The starting design is a 72-residue minibinder that rests two helices against a mostly helical face of its target, a putative metal-dependent hydrolase from bacteria.

Target sequence: MEELKYPIGKFQYNGAATAAERRERIELIREMPFELGNAIAGLTDAQLDTPYREGGWTVRQVVHHLTDASLIFYSRTKHALTEECPRFMGYNDDEWLKLADTKSPVDSALMLLEGLHVRWVAILEAMSPADFERKYIHFARGEEAIDYLLAYSAWHGRHHTAHILALRKRMGW

Starting binder: GGAKRLVEYSLNFIKEAKKAATPFNRFYVKLAAGRLRDYVDRLKANGFRNLTDDDRAAIEVLKQLEEVLAAQ

The predicted pose of the binder on its target:
Amino acid sequence: MEELKYPIGKFQYNGAATAAERRERIELIREMPFELGNAIAGLTDAQLDTPYREGGWTVRQVVHHLTDASLIFYSRTKHALTEECPRFMGYNDDEWLKLADTKSPVDSALMLLEGLHVRWVAILEAMSPADFERKYIHFARGEEAIDYLLAYSAWHGRHHTAHILALRKRMGW
Amino acid sequence: GGAKRLVEYSLNFIKEAKKAATPFNRFYVKLAAGRLRDYVDRLKANGFRNLTDDDRAAIEVLKQLEEVLAAQ
Repeated sequence: MEELKYPIGKFQYNGAATAAERRERIELIREMPFELGNAIAGLTDAQLDTPYREGGWTVRQVVHHLTDASLIFYSRTKHALTEECPRFMGYNDDEWLKLADTKSPVDSALMLLEGLHVRWVAILEAMSPADFERKYIHFARGEEAIDYLLAYSAWHGRHHTAHILALRKRMGW
Repeated sequence: GGAKRLVEYSLNFIKEAKKAATPFNRFYVKLAAGRLRDYVDRLKANGFRNLTDDDRAAIEVLKQLEEVLAAQ
């Protein structure tokens, strides 16, 4: 129940990253599309359309959600680097998953993710320590630094990939 | 662990690509080849010194990935 929803635990932010932690999180961002591709390789449409838990999203929906989330996090990174403390609105991920693109083959989502994450990592690797301290206003959580966004983004990709991997293990896929 | 995960995932992508020549499978074989080529290039820069079993596996699996890509 709670373990199915949070297979790697809830997100915890323990303050500003060390240089080593930041490098590790950037690597997690770089690797996410590859990890996700491995997690879903060989799955049939029926398997893709299986909820990762009772009452949860299907594997297909999780893949498309990760694509949507990465577009948003990438965009927020660029805005926070180029604007003075910009305000970011939330989005309704359940409503976004009702749109037609989420019924598409996962191929397009994964190809987009790979290209997007290459571009995102290029930005992250070029950022100075001071750049990671730049602020934005999150609609629900208030003022945050890009350091927080990096930490959350790295966890978020692992979180949802773990939903898929845990389902595969439970089902013997 | 640098090489172990790359090798494991690459073998999975090779396996799937041999079952079916889909754009998805070819995309991931190509992606895996790029990642392993980068890894093997770092081994080459070190003169191929002190290779682990995982390093040797990476070299062999890169060869397999390139063979799958060349079969097109």

The binder's first helix runs along the target from F34 to G42, while its second also reaches target L110, M111 and E114. All structures here are computed, and each replacement's effect is inferred from a predicted interface rather than measured. Every mutant is compared with its parent, the best design so far.

## L6G, F13A and E16R

L6G, F13A and E16R together: keep or toss? Toss; predicted binding is far worse. In the parent, binder L6 and F13 lean on target F34, with F13 also covering G37, N38 and A41, and binder E16 meets target A41 and G42. The mutant cannot be placed reliably. Lost hydrophobic surface is a plausible cause, but no single replacement can be blamed.

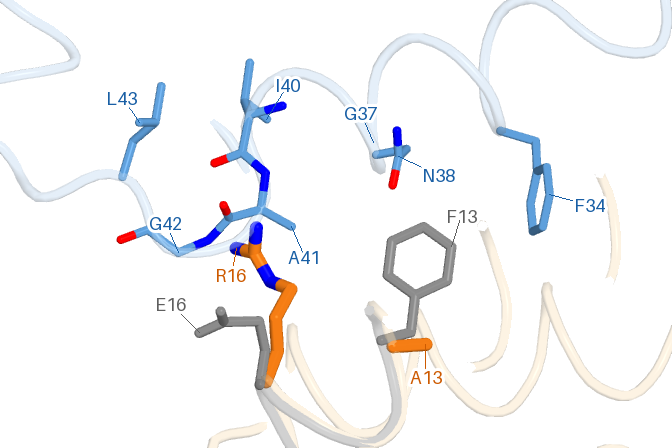
F13A and E16R overlaid on the parent's pose near target F34, N38, A41 and G42, with old side chains gray, new ones orange and target residues blue. The close-ups each come from a single predicted structure, whose polar contacts are dashed; the text goes by what most predictions agree on, which may be fewer bonds.

## F13Y

Which binds more strongly, F13Y or the parent? The parent is predicted to, by a wide margin. Tyrosine adds only a hydroxyl to the ring lying over target F34, G37, N38 and A41. That polar group may be hard to accommodate in this design, though there is no dependable pose to check.

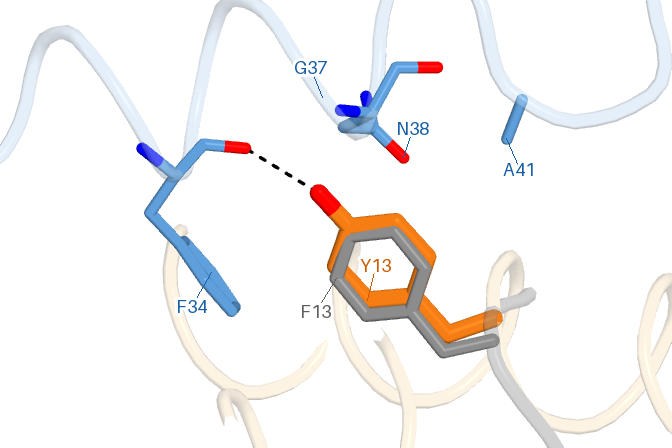
F13Y beside target F34, G37, N38 and A41.

## Y28L

Is Y28L a help, a hindrance or neither? A large help to predicted binding, and this mutant becomes the parent. The tyrosine, on the second helix, hydrogen-bonds to the backbone of target P33 and touches G37 and L110. Leucine gives up that bond and settles against target G37 and A41. A compact hydrophobic side chain may fit these small residues well enough to outweigh the loss.

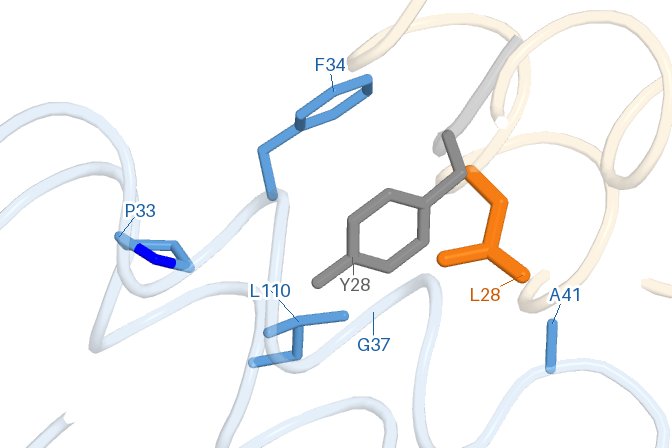
Y28L among target P33, G37, A41 and L110.

## E16D

How would binding shift with E16D? It is predicted to weaken. Binder E16 rests against G42 in a target loop, whereas aspartate only grazes A41 and G42. The charge is unchanged, so the shorter reach is the likely problem.

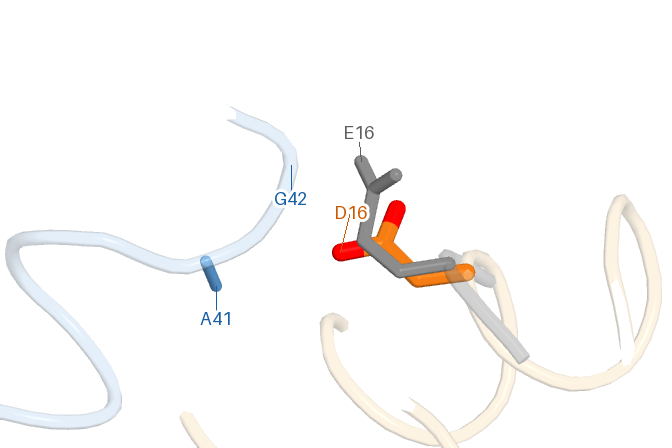
E16D next to target A41 and G42.

## F24T

F24T: keep or toss? Keep; modelled binding improves, making this the new parent. On the second helix, phenylalanine contacts target I40, V106, D107 and L110. Threonine retains V106 and hydrogen-bonds to the D107 backbone, while binder P23 gains contact with target D107. A smaller side chain seems to suit this partly polar spot.

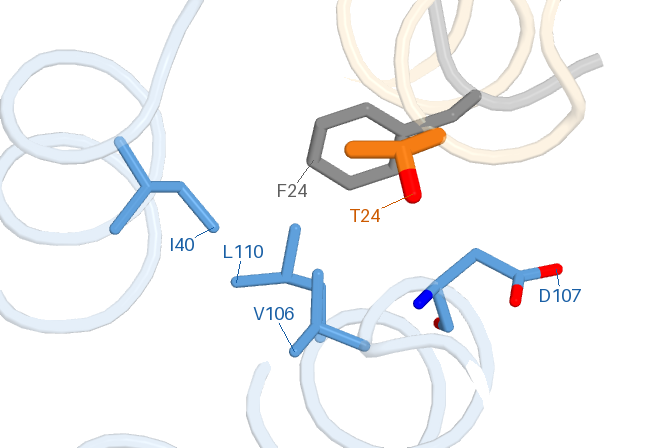
F24T with target I40, V106, D107 and L110.

## R35V

How does R35V rank against the parent? The parent is expected to bind more strongly. Binder R35 forms salt bridges with target E31 and E114 and a hydrogen bond to the R30 backbone. Valine keeps only the contact with target F34, suggesting that this acidic patch rewards a long, positive side chain.

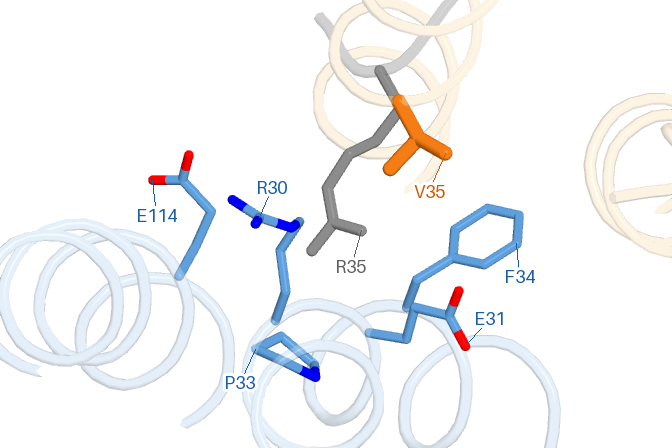
R35V facing target R30, E31, F34 and E114.

## L11R

What is the verdict on L11R: help or hindrance? Neither, in the prediction, so the parent stays. Neither leucine nor arginine makes a lasting target contact from this first-helix position, which probably explains the indifference.

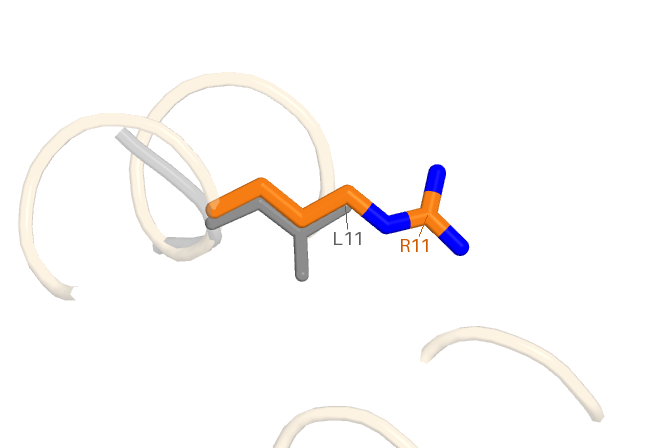
L11R, with no target residue near enough to draw.

## A32I

What would A32I do to binding? It is predicted to weaken it sharply. Alanine on the second helix just brushes target F34. Isoleucine presses against that ring, and binder F13 loses its own contact with it. The branched side chain may crowd a well-fitted region, so a new contact need not be a gain.

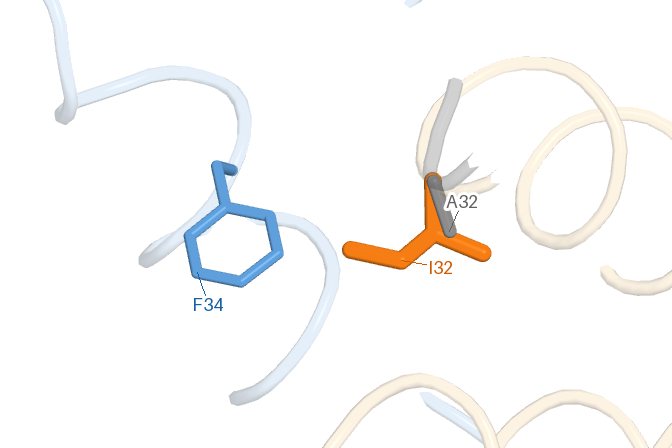
A32I beside target F34.

## R5I

Is R5I one to keep or toss? Either; computed binding is about the same, and the parent is retained. Binder R5 forms salt bridges with target E31 and E35, while isoleucine scarcely reaches E35. Binder N12 gains a hydrogen bond to target N38, which may compensate, or the bridges may simply contribute little.

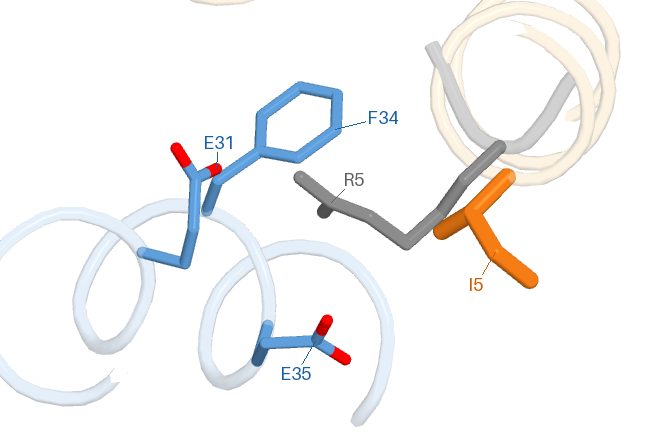
R5I near target E31, F34 and E35.

## F27L

Between F27L and the parent, which binds better? The mutant is predicted to, and it takes over as parent. Leucine on the second helix preserves phenylalanine's contacts with target L110 and M111 and adds D107. Hydrogen bonds appear from binder N12, T24 and N25 to target N38, D107 and the G42 backbone, respectively, although some contacts go, including binder R5's salt bridge to target E35. The smaller side chain may let the helices seat better.

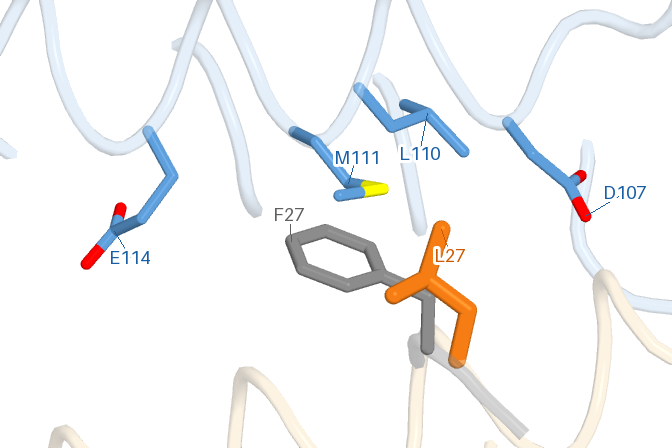
F27L against target D107, L110, M111 and E114.

## F13Y with L27 present

Does F13Y help or hinder this parent? It hinders predicted binding. Tyrosine keeps phenylalanine's contacts with target F34, G37, N38 and A41 and adds hydrogen bonds to the F34 and N38 backbones, but binder L31 loses touch with target F34. Here the new bonds may not repay the disturbed packing.

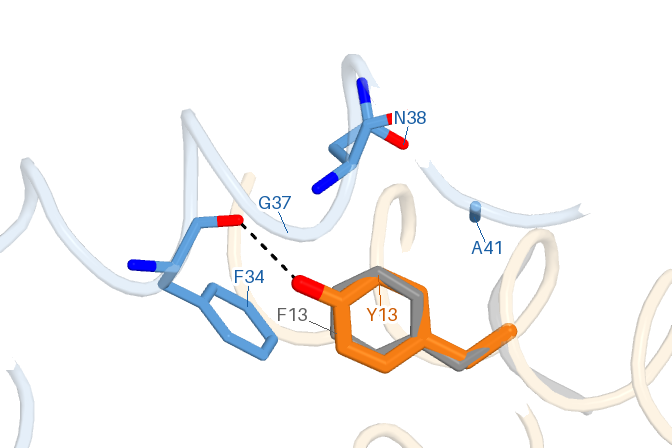
F13Y over target F34, G37, N38 and A41.

## Y9W, L11R and R26I

How would binding shift if the binder took on Y9W, L11R and R26I? It is expected to strengthen, and all three pass into the new parent. Tryptophan on the first helix covers target F34, E35 and N38, as tyrosine does, and extends to E31. Binder positions 11 and 26 make no consistent target contact before or after. The broader ring is a plausible contributor, but it is not tested alone.

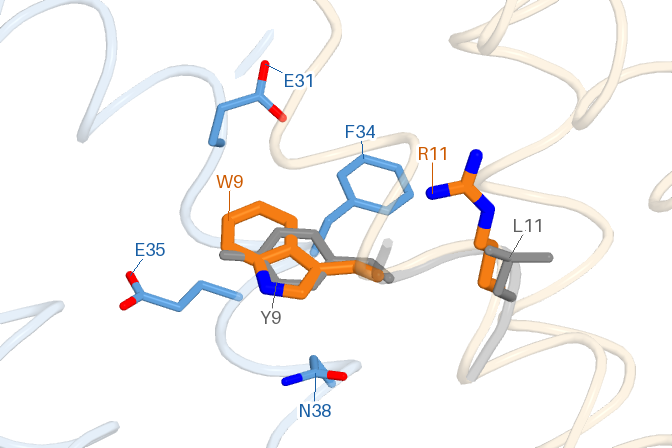
Y9W and L11R, shown with target E31, F34, E35 and N38.

## A32S

A32S: keep or toss? Either; predicted binding is essentially unaffected, and alanine stays. Both side chains sit against target F34. Serine is much closer to alanine in size than isoleucine is, so bulk seems to matter more than polarity here.

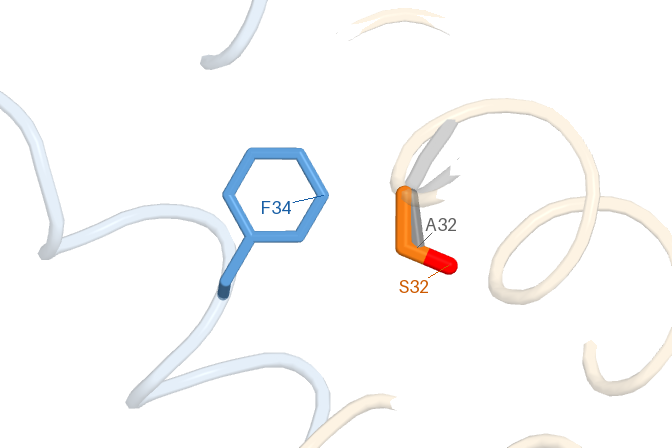
A32S next to target F34.

## R5Q

Which ranks higher for binding, R5Q or the parent? Neither; they are modelled as equivalent, and the parent stands. Binder R5 now only skims target E27, L28 and E31, while glutamine lies against E31. As with isoleucine, the positive charge looks dispensable.

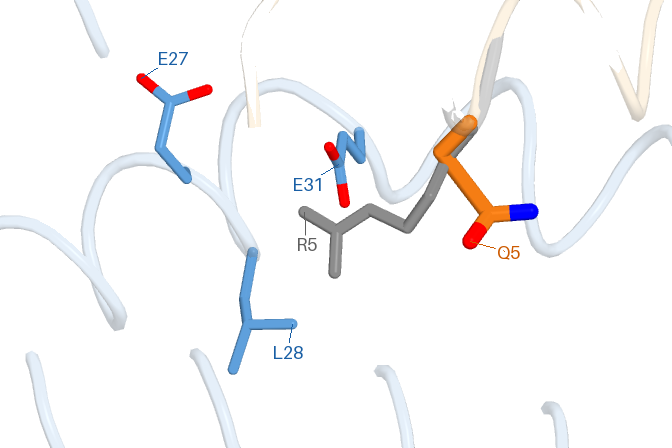
R5Q near target E27, L28 and E31.

## T24V

Is T24V a help or a hindrance? Neither, really, for predicted binding, so threonine remains. Valine exchanges a hydrogen bond to target D107 for contact with V106. The two side chains are similar in shape, which suggests that the earlier gain here owes more to size than to the hydroxyl.

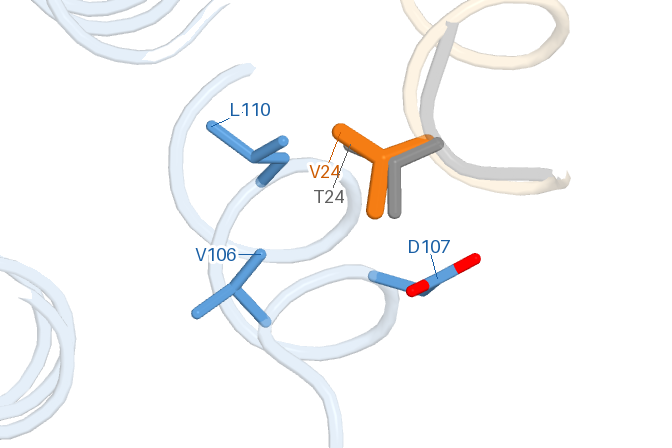
T24V with target V106, D107 and L110.

## F13Y with W9 present

Would F13Y shift binding in the current parent? Probably not, by the prediction, and phenylalanine is kept. Tyrosine still covers target F34, G37 and N38, losing A41 and adding a hydrogen bond to the F34 backbone. This time binder L31 loses no contact. The hydroxyl's cost appears to depend on the surrounding sequence.

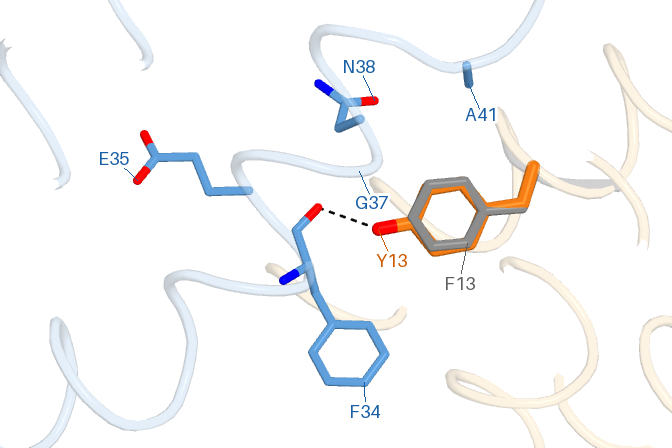
F13Y alongside target F34, G37, N38 and A41.

## R5T, T24Y and R35L

R5T, T24Y and R35L as a set: keep or toss? Toss; computed binding is much worse, and no trustworthy pose emerges. In the parent, binder R5 hardly meets the target, T24 hydrogen-bonds to target D107, and binder R35 engages target R30, F34 and E114. Earlier mutants make the bulk at 24 and the lost arginine at 35 likely suspects, but their effects cannot be separated.

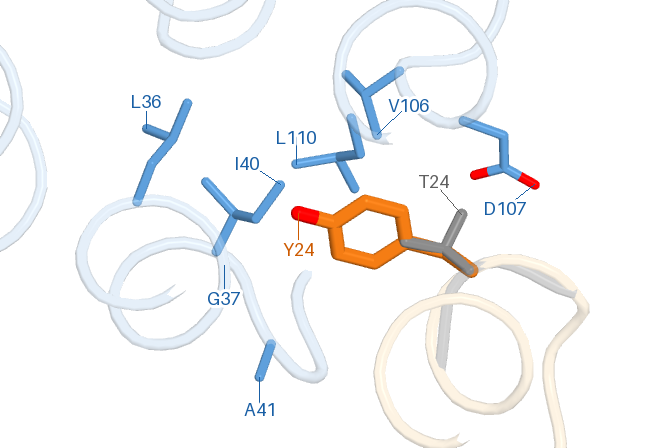
T24Y overlaid on the parent's pose near target I40, V106, D107 and L110.

## The best design

Which design comes out on top? The one carrying Y9W, L11R, F24T, R26I, F27L and Y28L. It is predicted to bind far better than the start, with a confidently modelled interface.

Final binder: GGAKRLVEWSRNFIKEAKKAATPTNILLVKLAAGRLRDYVDRLKANGFRNLTDDDRAAIEVLKQLEEVLAAQ

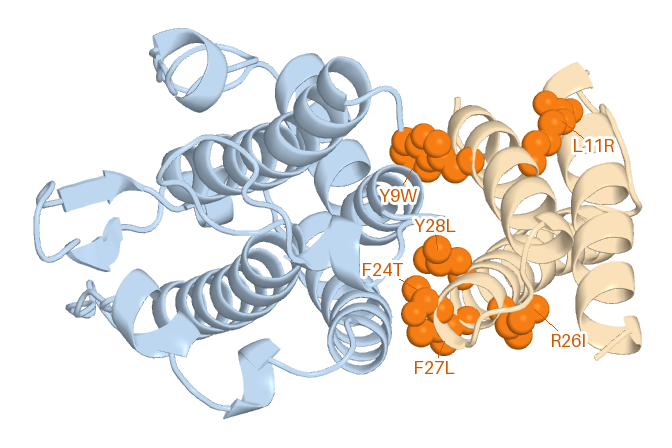
The final complex, with the target pale blue, the binder pale orange and side chains that differ from the start as orange spheres.

## What does this target want from a binder?

The predictions favor hydrophobic cover around target F34, G37, A41 and L110. On the binder's first helix, that means aromatic rings at 9 and 13, alongside L6. On the second, leucines suit 27 and 28 better than the original aromatics, with L31 and a small residue at 32 completing the patch.

Around this core, they favor binder R35 near target E114, glutamate's reach at binder 16, and a compact threonine or valine at 24. Binder N12 and N25 add hydrogen bonds, though neither is varied, while positions 5 and 11 tolerate the single replacements tried.

The changes they disfavor in the binder are bulk at 32, a large ring at 24, a shorter side chain at 16 and loss of the arginine at 35. Tyrosine at 13 is at best neutral, leaving phenylalanine the safer choice.